User: What chemical problem does this site on YolD, from Schleiferilactobacillus, pose for an antibody Fv?

Reply: It spans a helix end, strands and loops, mixing hydrophobic side chains with polar and charged ones. A binder has to cover the former while finding partners for any polar groups it buries. All structures and effects on binding here are a prediction model's estimates, not measurements.

User: Here is the target: MNMAKSQDLQEISALLDRSLANEAPVKIKTIDHRTLGGIVTGFENGTVKPYFERRTVFLNTQKGMKRIKQYSIQQVLAQ

And the starting Fv, numbered sequentially along each chain: VH: QVQLVQSGAEVKKPGASVKVSCETSGYTFTSYKMSWVRQAPGHGLEWMGWIRPKYGSTNYAQKLQGRVTMTTDTSTSTAYMELRSLRSDDTAVYYCARTTMYDTGMDYWGQGTLVTVSS VL: DIQMTQSPSSVSASVGDRVTITCRASQGIGINLAWFQHKPGKAPKLLIYAASNLQSGVPSRFSGSGSGTDFTLTISSLQPEDFATYYCQQHNRGVETFGQGTRLEIK

Modelled complex:
């Protein structure tokens, strides 16, 4: 398994959108190698649209809601 | 000012269908999940399902699978819940409820719609 | 599916009493739990979200605690307007299950 390769930005965005749409669990790995599991509940963009990699991702985790800058995400895995 | 206004009371016979509407105002309809909850006389609150208006995606309570359909009309900011093959134990007050943007609770509710199923 | 069990089923208490209602999930749900107050003839009202956060406009005598499987709602000094049925609700994994409710009667 070549899990070490960087994931395509369009694939990351699509998996996050799918998690929101279907409340599908995901595992998110950040560029600093932290891992967060949960379900995406929404996005917040700044005033500059439509730059999807600049979104803030709202992730519902077992320890509460986390805010993650999408540009800091290295990998998203469906669970 | 957030408002959820539901359609009026209905009386139905067993085997019929009912479609309850929930017209919303005061917020961006497509940004929030909408849930449907009912309460039969003498019983507690029962979650029926949710719909995400942005995607049209749904999830229904297992016991209602095959009998319930939730839809939205984004041009009128209105959610709909249709329950088919009605039985007497479907007599209940039906509520629509908006879920917070963080999906942490149902912060605004419609006024409720009484559906009575009797022969 | 996750089952939510509330205790007690009903409670009778006097104005000024401290009342505690518990909710147990059949599986771990983290802090994905809300508390609602429901009075006859009215829509339910959100009191507590994310297990312990007080909803805007809710009196500070209401508080919530817990995580995982065991959760509590506390009313620190019961008021006459607190006569209602209280429900917990989990929203883990896309299913939004309510507990069976706790009916609070004021003597």
């Amino acid at each position: 398994m070549n899990m070490a390769k960087s994931q395509d930005l369009q694939e990351i965005s699509a998996l996050l959108d799918r998690s929101l749409a279907n409340e599908a669990p995901v595992k998110i790995k950040t560029i600093d190698h932290r891992t967060l599991g949960g379900i995406v509940t929404g996005f917040e963009n700044g005033t500059v649209k439509p730059y999807f990699e600049r979104r803030t991702v709202f992730l519902n985790t077992q320890k509460g809601m986390k805010r993650i800058k999408q540009y800091s995400i290295q990998q998203v895995l469906a669970q | 000012q957030v408002q959820l206004v539901q359609s009026g009371a209905e009386v139905k016979k067993p085997g019929a269908s009912v479609k309850v509407s929930c017209e919303t105002s005061g917020y961006t309809f497509t940004s929030y999940k909408m849930s449907w909850v009912r309460q039969a006389p003498g019983h507690g609150l029962e979650w029926m399902g949710w719909i995400r208006p942005k995607y049209g995606s749904t999830n229904y309570a297992q016991k209602l699978q095959g009998r319930v359909t939730m839809t939205t009309d984004t041009s009128t900011s209105t959610a709909y819940m249709e329950l088919r093959s009605l039985r007497s134990d479907d007599t209940a007050v039906y509520y629509c409820a908006r879920t917070t943007m963080y999906d942490t609770g149902m912060d605004y509710w419609g006024q409720g719609t009484l559906v009575t199923v009797s022969s | 599916d996750i089952q939510m069990t509330q205790s007690p089923s009903s409670v009778s208490a006097s104005v000024g009493d401290r009342v505690t209602i518990t909710c147990r999930a059949s599986q771990g749900i983290g802090i994905n739990l809300a508390w609602f107050q429901h009075k006859p003839g009215k829509a339910p009202k959100l009191l507590i979200y994310a297990a312990s956060n007080l909803q805007s406009g809710v009196p500070s005598r209401f508080s919530g605690s817990g995580s995982g499987t065991d959760f509590t709602l506390t009313i620190s000094s019961l008021q006459p307007e607190d006569f209602a049925t209280y429900y917990c609700q989990q929203h883990n994994r896309g299913v939004e299950t309510f507990g069976q409710g706790t009916r609070l009667e004021i003597k």

What does T to Y at VH position 104, in CDR-H3, do?

Reply: The starting Fv has no reliable pose, so T104 has no contacts to describe. The swap is predicted to boost binding, and this mutant becomes the parent sequence. Y104 rests against target T41 and N60, probably because its large ring reaches surface that threonine cannot.

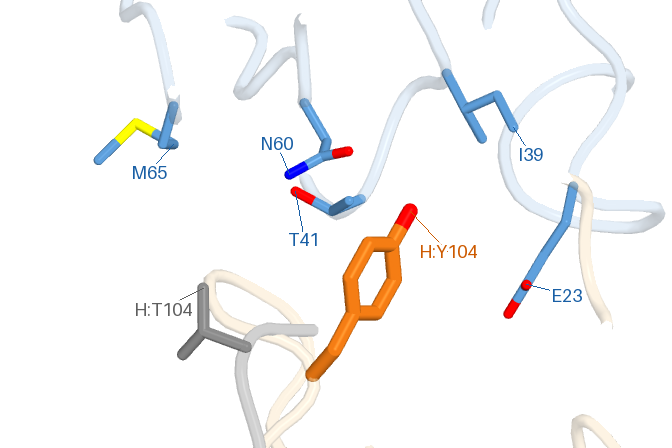
T to Y at VH 104 near target E23, I39, T41, N60 and M65, with the old side chain gray, the new one orange and the target blue. The close-ups each come from a single predicted structure, whose polar contacts are dashed; only those that persist from model to model count as bonds in the text.

User: What about Y to K at VH 104, with G to T at VL 30 and G to Y at VL 94?

Reply: Y104 lies against target T41 and N60, the G30 backbone hydrogen-bonds to Q62, and G94 grazes E23. Computed binding goes down sharply, so the parent sequence stays. No dependable pose remains. Losing the ring or crowding either glycine site could be responsible.

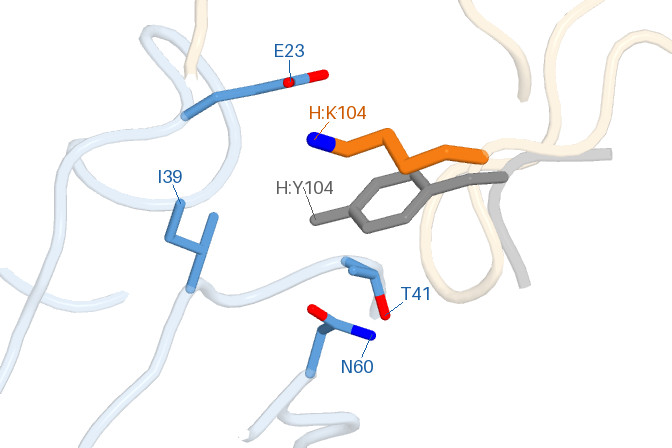
Y to K at VH 104, overlaid on the parent pose, with target E23, I39, T41 and N60.

User: And S to K at VH 57, I to P at VL 29 and G to A at VL 94?

Reply: S57 hydrogen-bonds to the target's A21 backbone, while I29 brushes Q62 and G94 brushes E23. This mutant is a much poorer predicted binder and is dropped. The model cannot place it reliably. Lysine may overshoot serine's short hydrogen bond, or proline may distort CDR-L1.

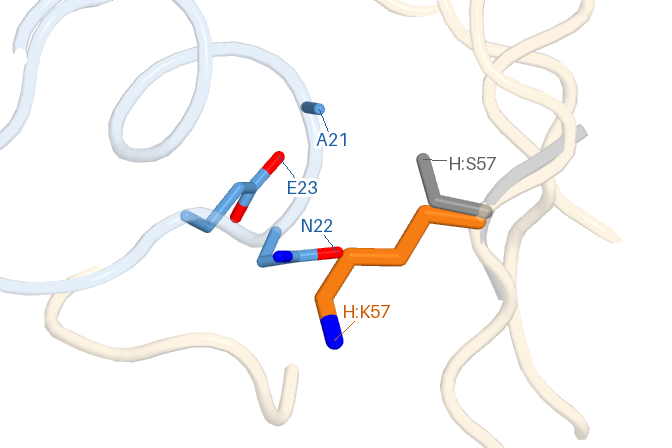
S to K at VH 57, overlaid on the parent pose, with target A21, N22 and E23.

User: How about R to K at VH 52, T to N at VH 100 and I to L at VL 31?

Reply: R52 hydrogen-bonds to the target's L20 backbone, lies against L20 and A21, and forms a salt bridge with E23. T100 has no steady contact, and I31 rests on K63 and G64. Together the swaps are predicted to boost binding, giving a new parent sequence.

K52 keeps the hydrogen bond and salt bridge and now lies along E23. N100 still has no steady contact, and L31 only skims G64. VL R93 gains packing on target P25, while VH K33 loses packing on E23 and VH Y104 loosens from T41 and N60. Lysine may fit beside E23 better, but this mutant alone cannot assign credit.

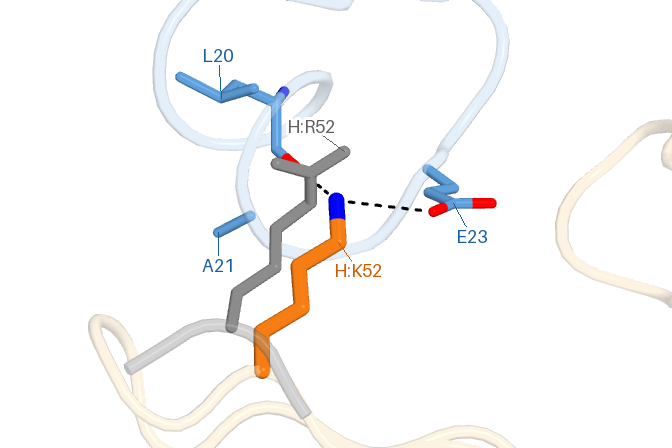
R to K at VH 52, with target L20, A21 and E23.

User: What does Y to I at VH 55 do?

Reply: Y55, in CDR-H2, covers target L20 and A21. Computed binding falls steeply, and the swap is discarded. Isoleucine reaches only A21, which suggests that this helix end needs a ring's breadth as well as hydrophobicity.

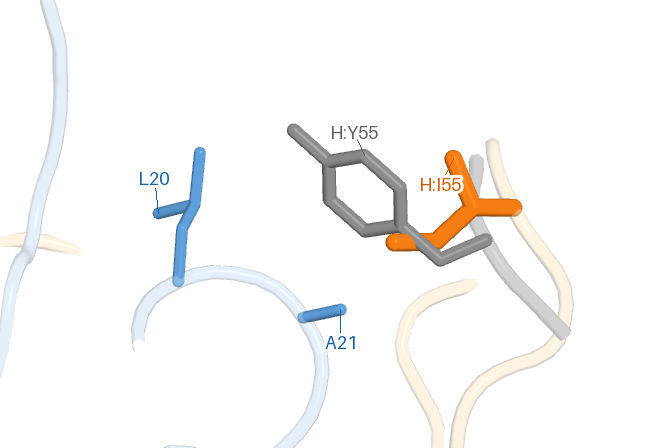
Y to I at VH 55, with target L20 and A21.

User: And N to K at VL 92?

Reply: N92, in CDR-L3, lightly touches target Q62. The swap is predicted to diminish binding greatly and is not kept. No reliable pose emerges. Such a light contact explains little, though a long, charged side chain may not fit here.

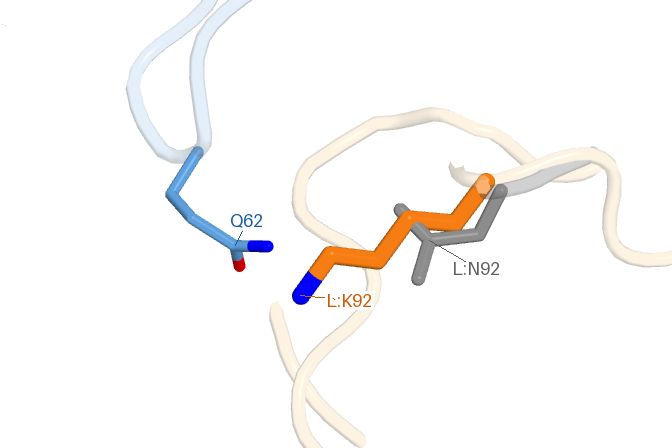
N to K at VL 92, overlaid on the parent pose, with target Q62.

User: What about K back to R at VH 52?

Reply: K52 bonds to the target's L20 backbone and pairs with E23. The reversion makes a far poorer predicted binder, so lysine stays. The mutant has no trustworthy pose. Arginine made both bonds in an earlier parent sequence, so its bulkier tip may be a problem specifically alongside VH N100 and VL L31.

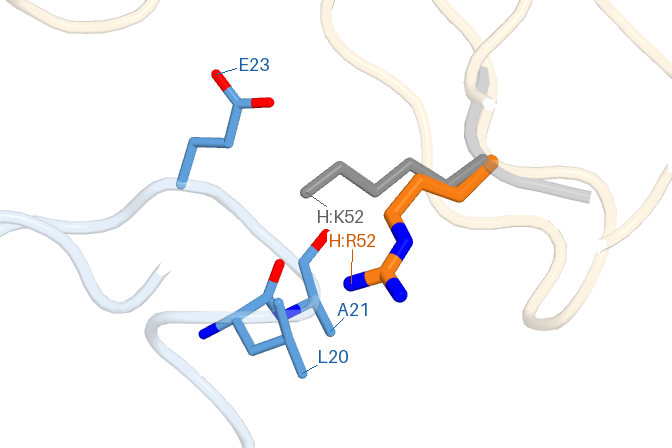
K to R at VH 52, overlaid on the parent pose, with target L20, A21 and E23.

User: How about Y to P at VH 104 with G to K at VL 94?

Reply: Y104 now skims target E23, I39, T41 and N60, and G94 skims E23 and I39. Computed binding goes down heavily, and neither swap is kept. The pose becomes uncertain. Proline removes the aromatic ring and lysine adds bulk in a possibly tight spot, so either could be the cause.

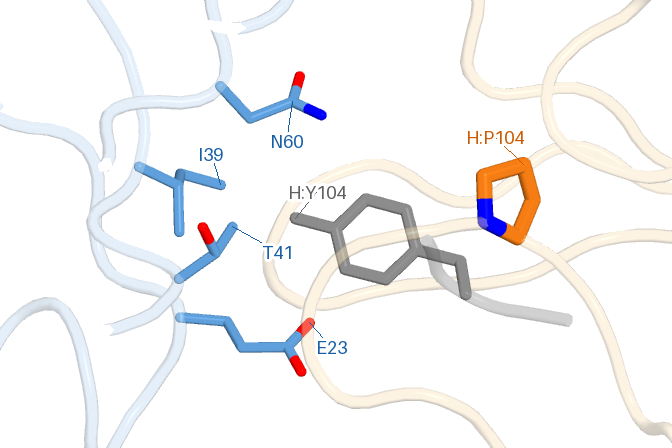
Y to P at VH 104, overlaid on the parent pose, with target E23, I39, T41 and N60.

User: And G to H at VL 30?

Reply: G30, in CDR-L1, hydrogen-bonds through its backbone to target Q62. Histidine is predicted to diminish binding severely, so glycine stays. The model finds no convincing pose. The close approach may need a backbone shape, or a lack of bulk, that glycine provides.

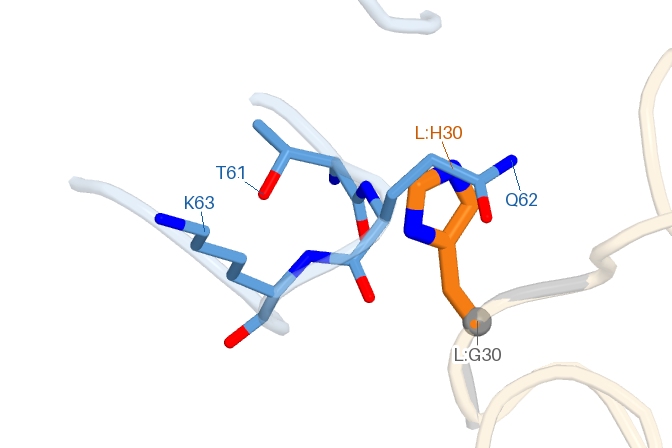
G to H at VL 30, overlaid on the parent pose, with target T61, Q62 and K63.

User: What about K to H at VH 33, Y to W at VH 55 and I to G at VL 29?

Reply: K33 forms a salt bridge with target E23, Y55 covers L20 and A21, and I29 grazes Q62. The result is a much poorer predicted binder and is set aside. It has no dependable pose. Mostly neutral histidine would weaken the salt bridge, but tryptophan's size or a floppier CDR-L1 could also matter.

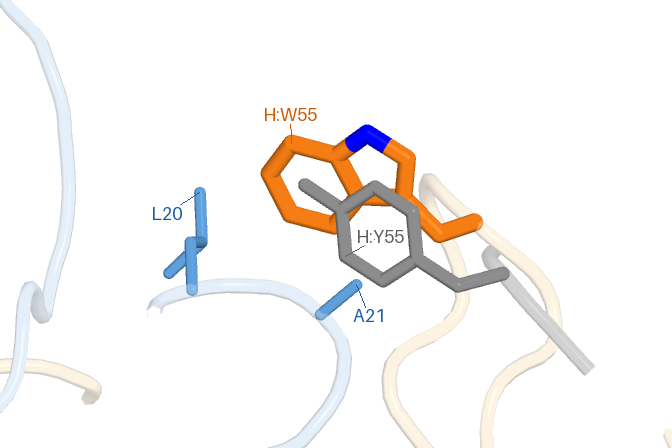
Y to W at VH 55, with target L20 and A21.

User: What does R to Q at VL 93 do?

Reply: R93 rests on target P25. Computed binding drops sharply, so arginine is retained. Yet glutamine still lies against P25 and adds I39, so the contacts do not explain the result. The lost positive charge is one possibility.

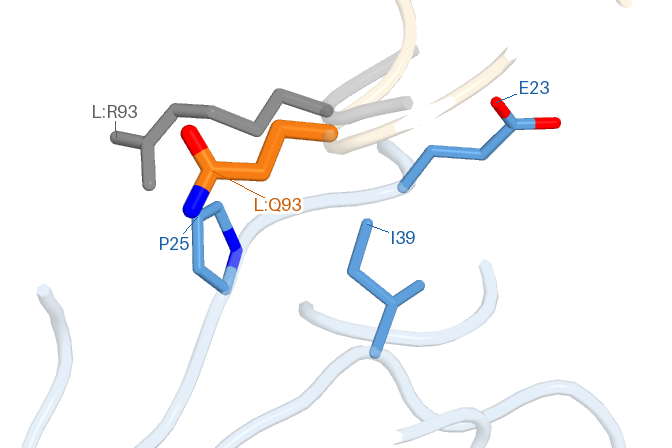
R to Q at VL 93, with target E23, P25 and I39.

User: And N to S at VL 32?

Reply: N32 hydrogen-bonds to target N60. This mutant is a poorer predicted binder, and the parent sequence stands. Serine only brushes N60, probably because it is too short to make the same bond.

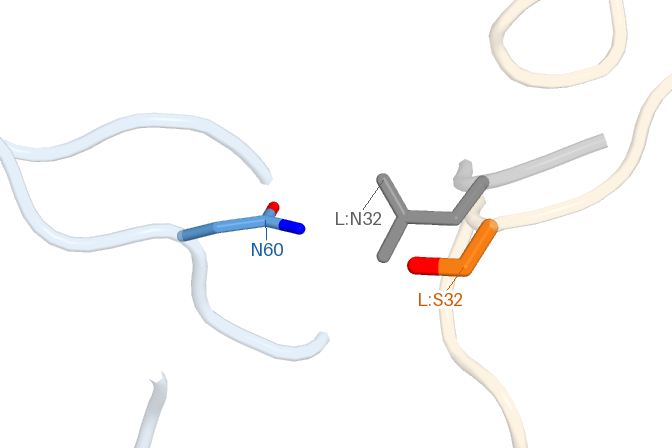
N to S at VL 32, with target N60.

User: How about Y to Q at VH 55, Y to W at VH 104 and G to D at VL 30?

Reply: Y55 covers target L20 and A21, Y104 skims E23, I39, T41 and N60, and the G30 backbone bonds to Q62. The combination is predicted to diminish binding greatly and is dropped. No reliable pose remains. The single swaps at VH 55 and VL 30 suggest that both are sensitive, so W104 cannot be judged separately.

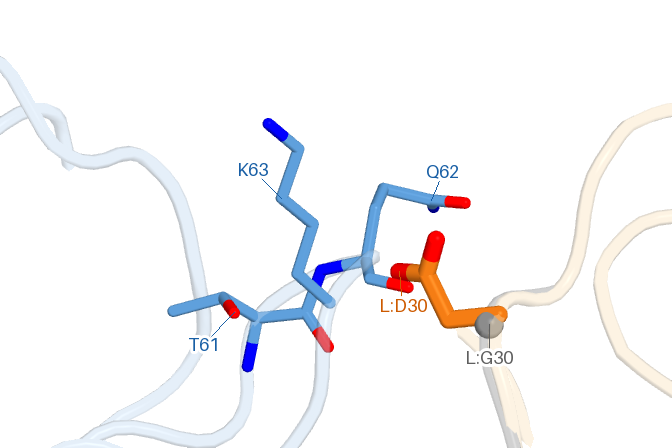
G to D at VL 30, overlaid on the parent pose, with target T61, Q62 and K63.

User: What about M to P at VH 101 with D to I at VH 103?

Reply: M101 grazes target T41, and D103 has no steady contact. Computed binding goes up, and this mutant becomes the parent sequence. P101 sits against T41 and hydrogen-bonds to it through the backbone, while I103 brushes M65. VH Y104 regains its packing on T41 and N60 and adds a hydrogen bond to E23. Proline may stiffen CDR-H3 in a useful shape, and isoleucine may suit M65 better than a charge does, but neither swap is tested alone.

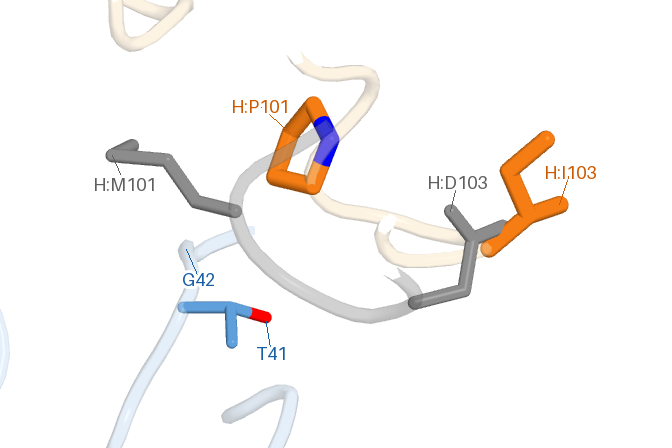
M to P at VH 101 and D to I at VH 103, with the old binder overlaid on the new pose, beside target T41 and G42.

User: And Y to K at VH 55, P to Y at VH 101 and R to H at VL 93?

Reply: Y55 covers target L20 and A21, P101 grips T41, and R93 now just touches I39. Computed binding goes down steeply, so the parent sequence stays. The mutant cannot be placed reliably. It gives up a ring, a backbone restraint and a charge at once, and any of these might matter.

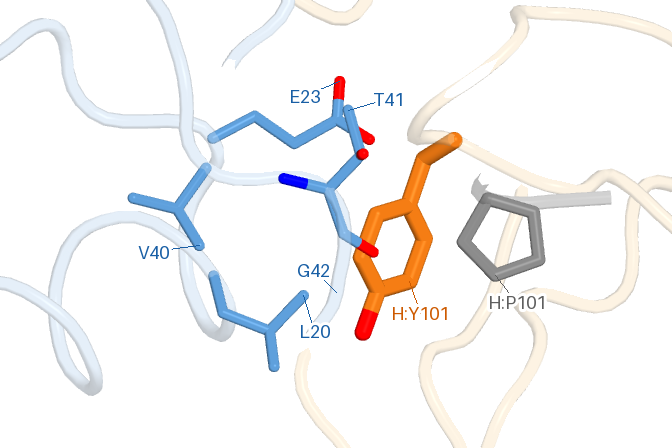
P to Y at VH 101, overlaid on the parent pose, with target L20, E23, V40, T41 and G42.

User: Which design is best overall?

Reply: The one carrying VH K52, N100, P101, I103 and Y104 with VL L31. It is a far better predicted binder than the start, with a moderately confident interface.

Its sequence is: VH: QVQLVQSGAEVKKPGASVKVSCETSGYTFTSYKMSWVRQAPGHGLEWMGWIKPKYGSTNYAQKLQGRVTMTTDTSTSTAYMELRSLRSDDTAVYYCARTNPYIYGMDYWGQGTLVTVSS VL: DIQMTQSPSSVSASVGDRVTITCRASQGIGLNLAWFQHKPGKAPKLLIYAASNLQSGVPSRFSGSGSGTDFTLTISSLQPEDFATYYCQQHNRGVETFGQGTRLEIK

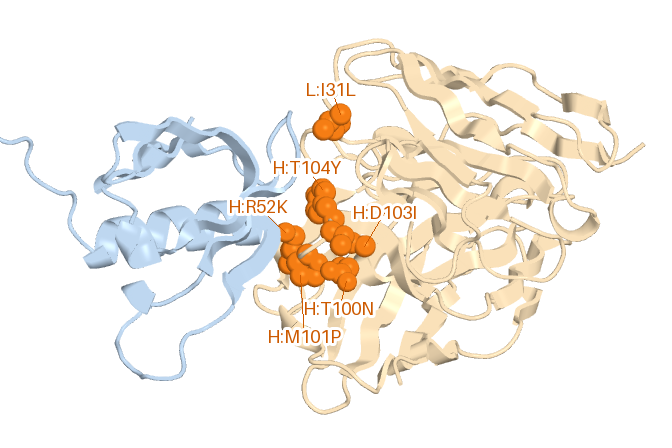
The final complex, with the target pale blue, the binder pale orange and side chains that differ from the start as orange spheres.

User: So what does this target want from a binder?

Reply: The predictions favor surrounding target E23 with lysines at VH 33 and 52, a tyrosine hydroxyl at VH 104 and the ring of VH W50, which also covers N22. At the helix end, they favor tyrosine at VH 55 over L20 and A21, with VH K52 and the small S57 bonding to the exposed backbone. On the strands, VH P101 and Y104 cover T41, Y104 also meets N60, and VH Y102 rests on F58.

The light chain supplies mostly hydrogen bonds: N32 to target N60, and N92 and the backbones of G30 and L31 to Q62, with L31 also lying against K63. Arginine is favored at VL 93, for unclear reasons.

The single swaps argue against bulk at VL 30, a shorter side chain at VL 32, lysine at VL 92, glutamine at VL 93, isoleucine at VH 55 and, in this background, arginine at VH 52. Replacing VL G94 or VH Y104 also looks risky, though that evidence comes only from combined swaps.